Editing an antibody Fv against a DUF433 domain-containing protein

The target was a bacterial DUF433 domain-containing protein: MSRLERIVIDPEVVHGRPRVRGTRMRVTDVLSLLAAGAAESEILQNYPYLTADDIKACLEYAAAQADHAVLIAS

The starting Fv, numbered sequentially along each chain, was: VH: QVQLVQSGAEVKKPGASVKVSCKASGYNFLRYFTQWVRQAPGQGLEWMGEILPQVGSTEYTENFKDRVTMTRDTSTSTVYMELSSLRSEDTAVYYCARANFYGSTEKGEAVWGQGTLVTVSS VL: DIQMTQSPSSLSASVGDRVTITCGASENIYDYLNWYQQKPGKAPKLLIYGADNLEDGVPSRFSGSGSGTDFTLTISSLQPEDFATYYCQNSYSTVLTFGQGTKVEIK

Here is the predicted structure of the unmutated complex.
Amino acid sequence: MSRLERIVIDPEVVHGRPRVRGTRMRVTDVLSLLAAGAAESEILQNYPYLTADDIKACLEYAAAQADHAVLIAS
Amino acid sequence: QVQLVQSGAEVKKPGASVKVSCKASGYNFLRYFTQWVRQAPGQGLEWMGEILPQVGSTEYTENFKDRVTMTRDTSTSTVYMELSSLRSEDTAVYYCARANFYGSTEKGEAVWGQGTLVTVSS
Amino acid sequence: DIQMTQSPSSLSASVGDRVTITCGASENIYDYLNWYQQKPGKAPKLLIYGADNLEDGVPSRFSGSGSGTDFTLTISSLQPEDFATYYCQNSYSTVLTFGQGTKVEIK
């Protein structure tokens, strides 16, 4: 499974927030932990239902969103 | 021992607010979502929303988003659910729960609080 | 929200009977489906998670099956302590909707 396939948005929710597939963890939850200074190993220890690929998928999703917005604005 | 202990029963008038507490013990409550489910007398279960205590982030159902606020106090391992603008149909038992997640490598029991009866009457 | 529809809404059965309860989802929830048992005055108790995984401490007479939109809870030989209300719950989507419940009563 590619890393971006690990990120899902609920089609029944308008403006749904992206989540790690099979968990309740939103991309923003993972990013908030990283921004607060948590190491990847600490996140995996505290949230054992996440994998390293899930964290990387959150980062890849965020990078794609940021790059897409810049390209549109220019 | 994993345990969720809720605050006691409440009687409220229409238009008031209620704040129910849910104290976690026996586990690191920061790393698990705490969910709120209510059950009106003789009725089924209704999921209201959830909070991730470490981040403080919440998700509420459309039915409750304008009236519910979930918060936490990390120092006391306690989650709160506040429901405002109470109506008679808000009379229910309110449960907090730590749900078991599909696909988790950590075996966690689904753990429910004992429930808090909130009665809304004039 | 994903609608969860249980069938039947109630049933009567005898000790020893095989009981089958179904749960339909309004859209694909893969295998993200929980089953709960609830007795009057008590909090719900998780029986099955991920459609077919038995929660620890739950008797082996309980089993779950299904995927996608159609799910089944089976009690192979009903016991006196199994008279209760059973709920399915969608565990896939943002809103973790429950079915309306199935009351299992003594015949």
């Amino acid at each position: 499974m590619s890393r971006l396939e690990r990120i899902v948005i609920d089609p029944e929710v308008v403006h749904g927030r992206p989540r790690v597939r099979g968990t309740r963890m939103r991309v923003t939850d993972v990013l908030s932990l990283l921004a607060a200074g948590a190491a990847e190993s600490e996140i995996l220890q505290n949230y054992p239902y996440l994998t390293a690929d899930d964290i990387k998928a959150c980062l890849e999703y965020a990078a794609a969103q940021a790059d897409h917005a810049v390209l549109i604005a220019s | 021992q994993v345990q969720l202990v809720q605050s006691g029963a409440e009687v409220k008038k229409p238009g008031a607010s209620v704040k129910v507490s849910c104290k976690a013990s026996g586990y690191n409550f920061l790393r698990y979502f705490t969910q709120w489910v209510r059950q009106a007398p003789g009725q089924g279960l209704e999921w209201m929303g959830e909070i991730l205590p470490q981040v403080g982030s919440t998700e509420y159902t459309e039915n409750f988003k304008d009236r519910v606020t979930m918060t936490r106090d990390t120092s006391t391992s306690t989650v709160y659910m506040e429901l405002s603008s109470l109506r008679s149909e808000d009379t229910a038992v309110y449960y907090c729960a730590r749900a078991n997640f599909y696909g988790s490598t950590e075996k966690g029991e689904a753990v429910w609080g004992q429930g808090t009866l909130v009665t809304v009457s004039s | 929200d994903i609608q969860m529809t249980q069938s039947p809404s109630s049933l009567s059965a005898s000790v020893g009977d095989r009981v089958t309860i179904t749960c339909g989802a309004s859209e694909n929830i893969y295998d993200y489906l929980n089953w709960y048992q609830q007795k009057p005055g008590k909090a719900p108790k998780l029986l099955i998670y991920g459609a077919d995984n038995l929660e620890d401490g739950v008797p082996s007479r309980f089993s779950g099956s299904g995927s996608g939109t159609d799910f089944t809870l089976t009690i192979s030989s009903l016991q006196p302590e199994d008279f209760a209300t059973y709920y399915c719950q969608n565990s896939y989507s943002t809103v973790l909707t429950f079915g309306q419940g199935t009351k299992v009563e003594i015949k």

Every structure and outcome described here came from a model's prediction, not from an experiment.

Variant 1. Heavy R31D probably cost predicted affinity relative to the starting design, which served as the template until bettered. In CDR-H1, Arg31 had rested against target Asn46 and Tyr47. The shorter aspartate reached only Asn46, and heavy Gln54 lost its hydrogen bond to target Tyr47. Position 31 seemed to need a side chain able to lie against both target residues.

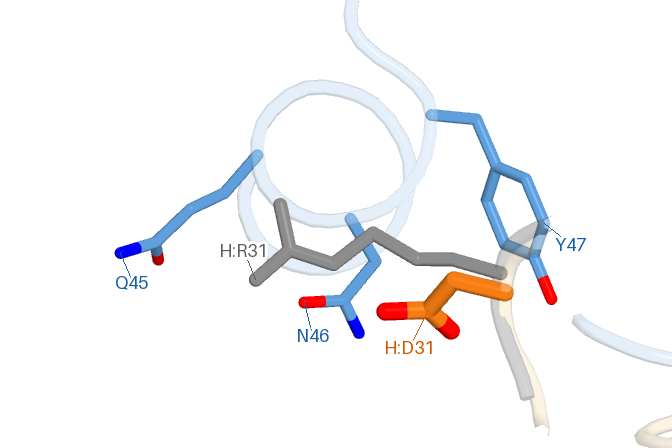
Heavy R31D is shown with the old side chain in gray, the new one in orange, and target Gln45, Asn46 and Tyr47 in blue. Each close-up shows one of several predicted models, with close polar atoms joined by dashes; the text follows the consensus of the predictions, so the two can differ.

Variant 2. Light S93V, in CDR-L3, weakened predicted affinity for the target. Valine kept serine's backbone hydrogen bond to target Arg24 and added packing against target Asp10. The extra contact may have been a poor match, since it set a nonpolar group beside an acidic residue.

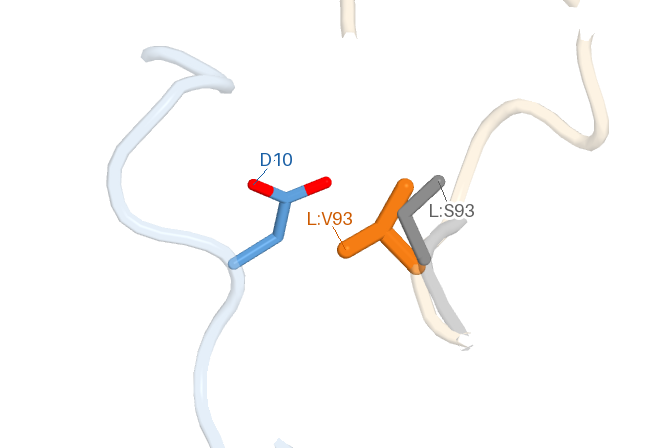
Light S93V is shown with target Asp10.

Variant 3. When light S93N was put into the binder, predicted affinity held. Asparagine preserved the backbone bond to target Arg24, and both touched and hydrogen-bonded to target Asp10. A neutral amide apparently suited this polar spot better than valine, but it offered no clear advantage over serine, which stayed.

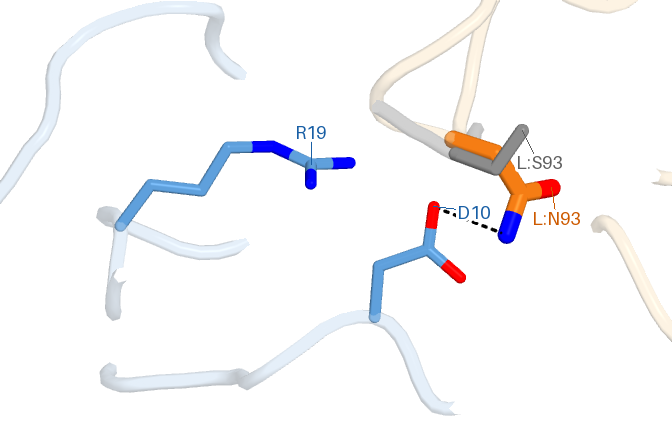
Light S93N is shown with target Asp10 and Arg19.

Variant 4. The predicted affinity of the variant combining heavy Q54I, F101E and S104W with light E27H came out far behind the template's. In the template, heavy Gln54 met target Leu33 and Tyr47, heavy Phe101 and Ser104 lay against target Tyr49, and light Glu27 sat near the like-charged target Glu12. The variant could not be placed reliably on the target, and no single edit could be blamed.

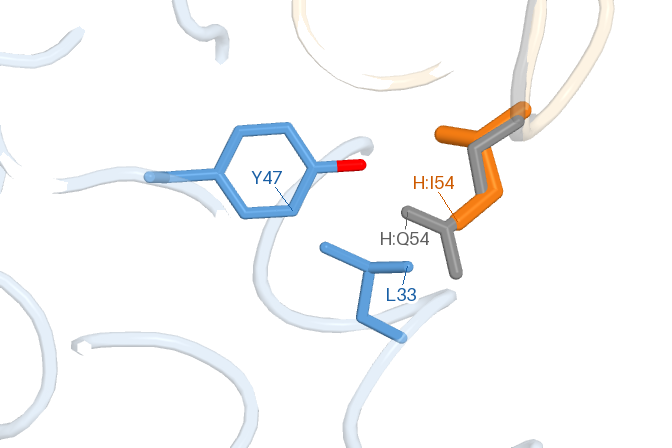
Heavy Q54I is shown with target Leu33 and Tyr47.

Variant 5. For the binder carrying heavy R31L, F33H and L52A with light E27L, predicted association was strongly disfavored relative to the template. The original heavy residues had covered target Arg24, Met25, Asp29, Asn46 and Tyr47, while light Glu27 adjoined target Glu12. No dependable binding geometry emerged. Disturbing so much packing at once was a plausible cause, although the edits were not separated.

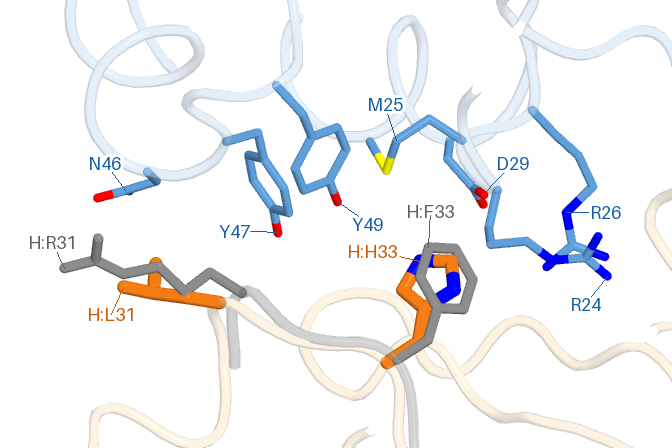
Heavy R31L and F33H, laid onto the template's pose, are shown with target Arg24, Met25, Arg26, Asp29, Asn46, Tyr47 and Tyr49.

Variant 6. The prediction for light S93D read as a large loss in affinity. Serine had bonded through its backbone to target Arg24, but with aspartate the complex was too uncertain to assign contacts. Because valine and asparagine had both reached target Asp10, repulsion between neighboring carboxylates was a reasonable inference.

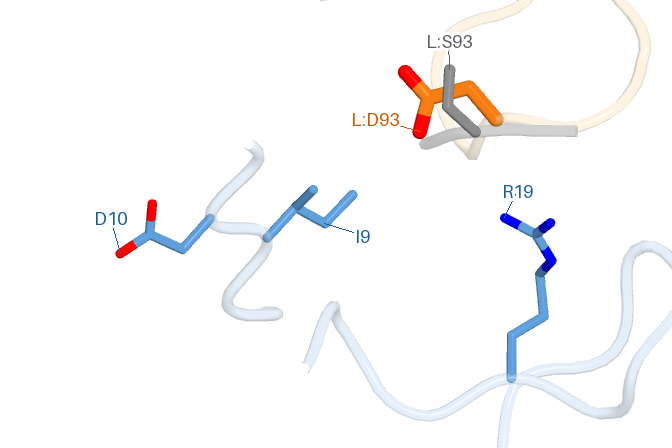
Light S93D is shown with target Ile9, Asp10 and Arg19.

Variant 7. Light L96F, in CDR-L3, sharply weakened predicted affinity. Leucine had leaned on target Arg24, whereas the phenylalanine variant found no trustworthy orientation on the target. There were therefore no new contacts to explain why the ring fared so poorly in this template.

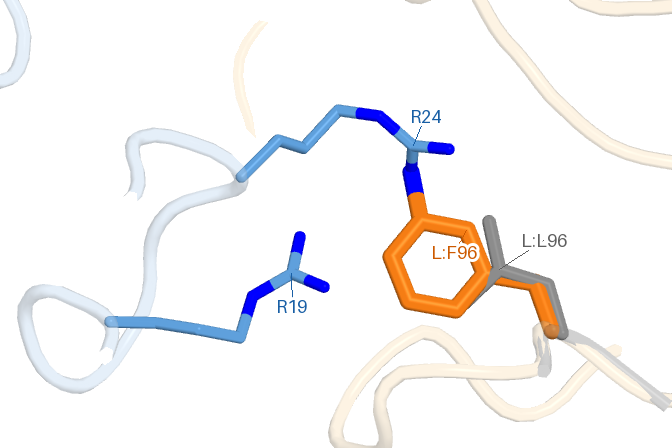
Light L96F is shown with target Arg19 and Arg24.

Variant 8. When heavy R31H was introduced, predicted affinity rose, and the variant became the template. Histidine kept arginine's packing against target Asn46 and Tyr47, perhaps with less flexibility to surrender on binding. However, heavy Gln54 lost its packing against target Leu33 and its hydrogen bond to Tyr47, and light Thr94 lost contact with target Val13. The contacts alone did not explain the gain.

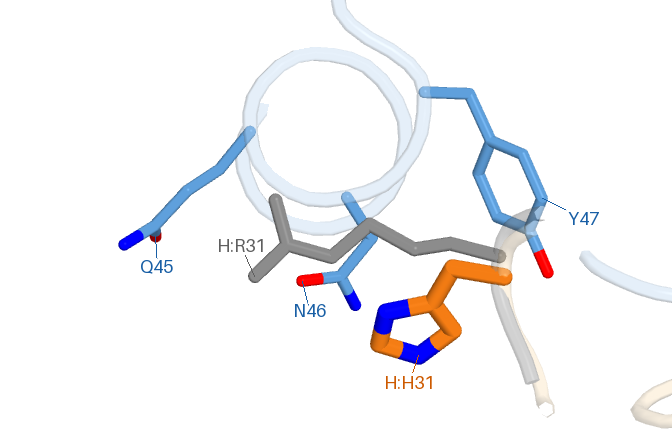
Heavy R31H is shown with target Gln45, Asn46 and Tyr47.

Variant 9. With heavy Q54E, F101Q, Y102K and T105G together, computed affinity came out ahead of the template's, and all four edits were carried forward. In CDR-H2, Glu54 packed against target Leu33 and hydrogen-bonded to Tyr47, both of which glutamine had only grazed. Heavy Leu52 also gained contact with that tyrosine. In CDR-H3, Gln101 lay against target Tyr49 and hydrogen-bonded to it, whereas the template's phenylalanine had no stable partner. Heavy position 102 still only brushed Tyr49, and 105 remained without steady contact. Polar partners for the two target tyrosines plausibly supplied the gain, though no edit was tested alone.

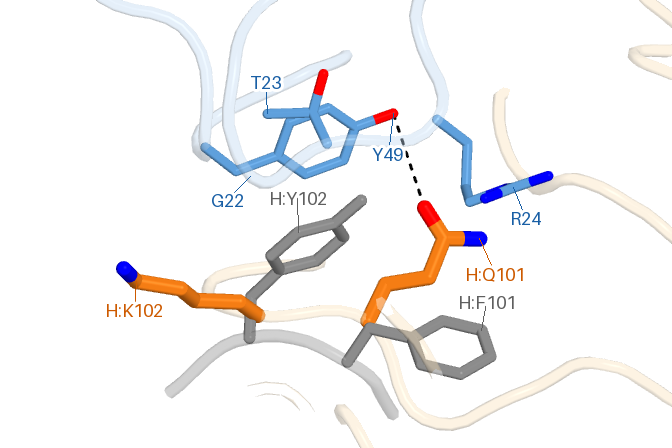
Heavy F101Q and Y102K are shown with target Gly22, Thr23, Arg24 and Tyr49.

Variant 10. Light L96Y probably made no real difference to predicted affinity and was not kept. Tyrosine lay against target Arg24 as leucine had, while light Tyr92 lost a hydrogen bond to target Arg21. Ring size alone thus seemed not to explain variant 7; either the hydroxyl or the changed template might have accounted for the difference.

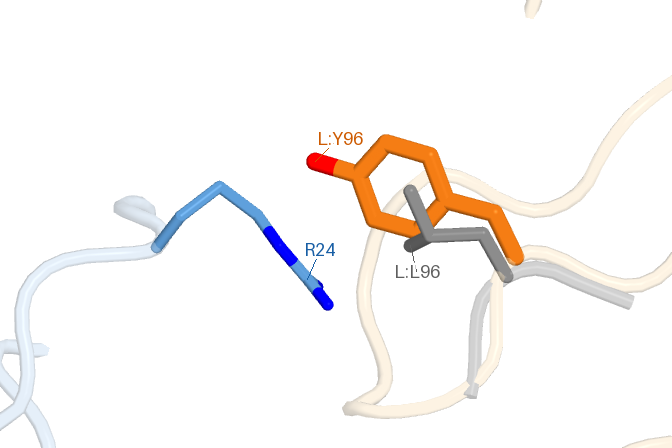
Light L96Y is shown with target Arg24.

Variant 11. Light Y30F, in CDR-L1, left predicted affinity about as it was, and the template stood. Both rings merely skimmed target Arg21, suggesting that the tyrosine hydroxyl contributed little at this edge of the interface.

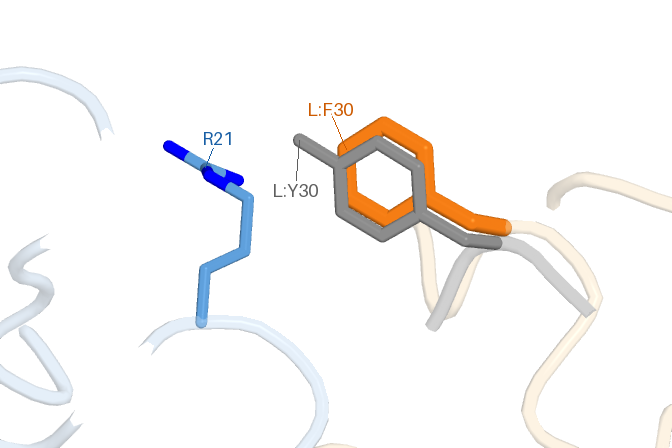
Light Y30F is shown with target Arg21.

Variant 12. When heavy F33I and S104G were introduced with light Y30F and L96F, predicted affinity fell steeply. Heavy Phe33, in CDR-H1, had spanned target Arg24 and Met25, but isoleucine reached only Arg24. Light Phe96 retained leucine's contact with that arginine, heavy 104 and light 30 stayed peripheral, and light Tyr92 lost its bond to target Arg21. The missing methionine contact was a likely contributor, since aromatic rings pack well against sulfur-containing side chains, but heavy F33I was never isolated and light L96F also remained suspect.

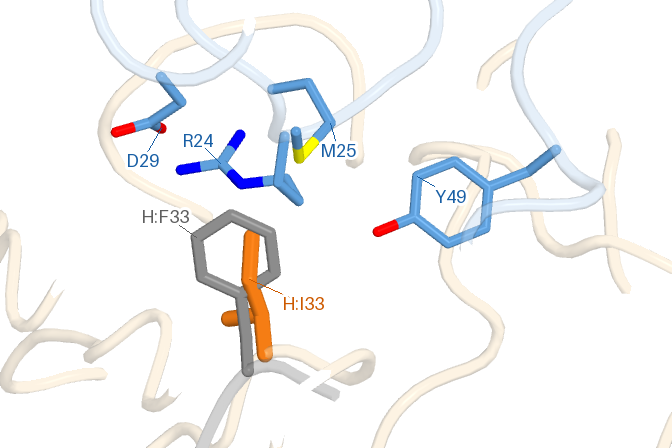
Heavy F33I is shown with target Arg24, Met25, Asp29 and Tyr49.

Variant 13. The modelled affinity of the light Y92V variant came out about even with the template's, so tyrosine stayed. This CDR-L3 residue had hydrogen-bonded to target Arg21 and, through its backbone, to Arg19; valine only grazed target Arg19 and Arg24. Heavy Gln101 also parted from target Tyr49, and light Tyr32 from target Gly22. The contacts did not reveal why these losses cost so little.

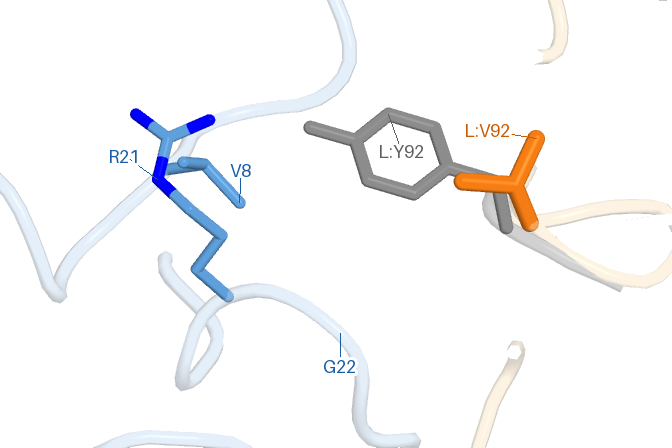
Light Y92V is shown with target Val8, Arg21 and Gly22.

Variant 14. For the binder carrying light T94K, in CDR-L3, predicted association was disfavored relative to the template. Threonine had held target Asp10 through both hydroxyl and backbone, and target Arg24 through its backbone. Lysine kept only the Arg24 bond, and the bonds from heavy Thr58 to target Arg17 and from light Tyr92 to target Arg21 also disappeared. No salt bridge formed with Asp10, perhaps because a long cation fitted poorly among the target's arginines.

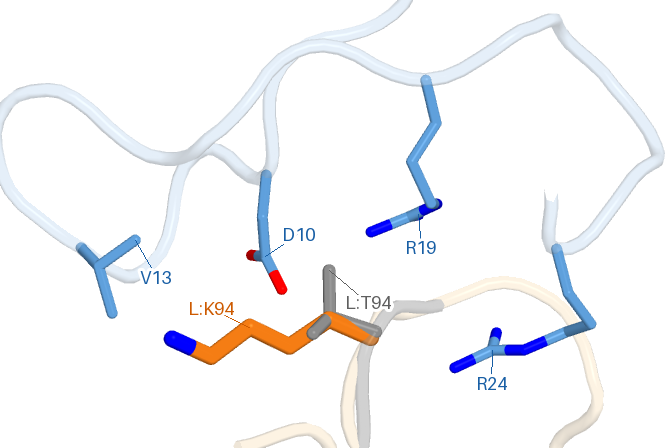
Light T94K is shown with target Asp10, Val13, Arg19 and Arg24.

Variant 15. The prediction for light T94S read as no real change in affinity, and the template was retained. Serine reproduced threonine's hydrogen bonds to target Asp10 and Arg24. Taken with the lysine result, this suggested that a short hydroxyl side chain mattered and that threonine's methyl group was dispensable.

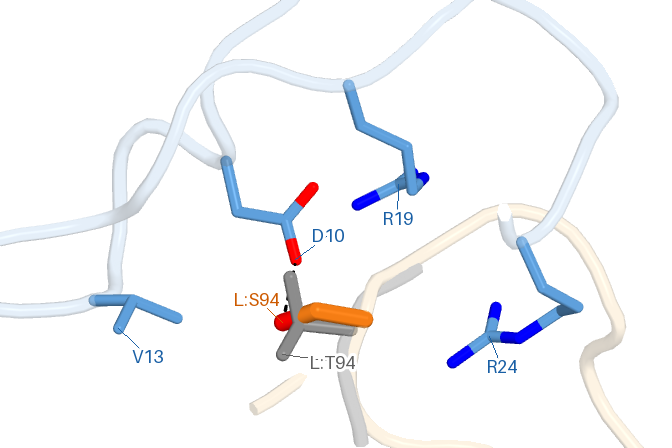
Light T94S is shown with target Asp10, Val13, Arg19 and Arg24.

The best design overall was variant 9, which carried heavy R31H, Q54E, F101Q, Y102K and T105G with an unchanged light chain, and was predicted to bind far better than the start: VH: QVQLVQSGAEVKKPGASVKVSCKASGYNFLHYFTQWVRQAPGQGLEWMGEILPEVGSTEYTENFKDRVTMTRDTSTSTVYMELSSLRSEDTAVYYCARANQKGSGEKGEAVWGQGTLVTVSS VL: DIQMTQSPSSLSASVGDRVTITCGASENIYDYLNWYQQKPGKAPKLLIYGADNLEDGVPSRFSGSGSGTDFTLTISSLQPEDFATYYCQNSYSTVLTFGQGTKVEIK

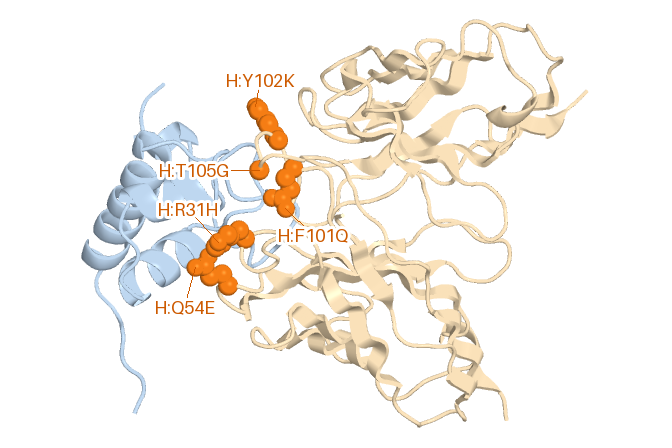
The whole final complex is shown with the target in pale blue, the binder in pale orange, and the side chains that differ from the start as orange spheres.

Against this target, the predictions favored a binder that answered an arginine-rich surface with acids and hydrogen bonds. Heavy Glu50 formed a salt bridge with target Arg24, and heavy Glu59 with target Arg17 and Arg26, supported by hydrogen bonds from heavy Ser57 and Thr58; none of these positions was varied. Nonpolar heavy Phe33, Leu52 and Val55 covered the patch around target Met25 and Leu33. Beside target Tyr47 and Tyr49, the predictions favored histidine at heavy 31 and, as part of a group of edits, glutamate at heavy 54 and glutamine at heavy 101. Around target Asp10, they favored serine or asparagine at light 93 and threonine or serine at light 94, while leucine or tyrosine at light 96 served against target Arg24.

Light positions 30 and 92 each tolerated the replacement tried. The predictions argued against aspartate at heavy 31, valine and especially aspartate at light 93, lysine at light 94, phenylalanine at light 96, and combined edits that replaced heavy Phe33.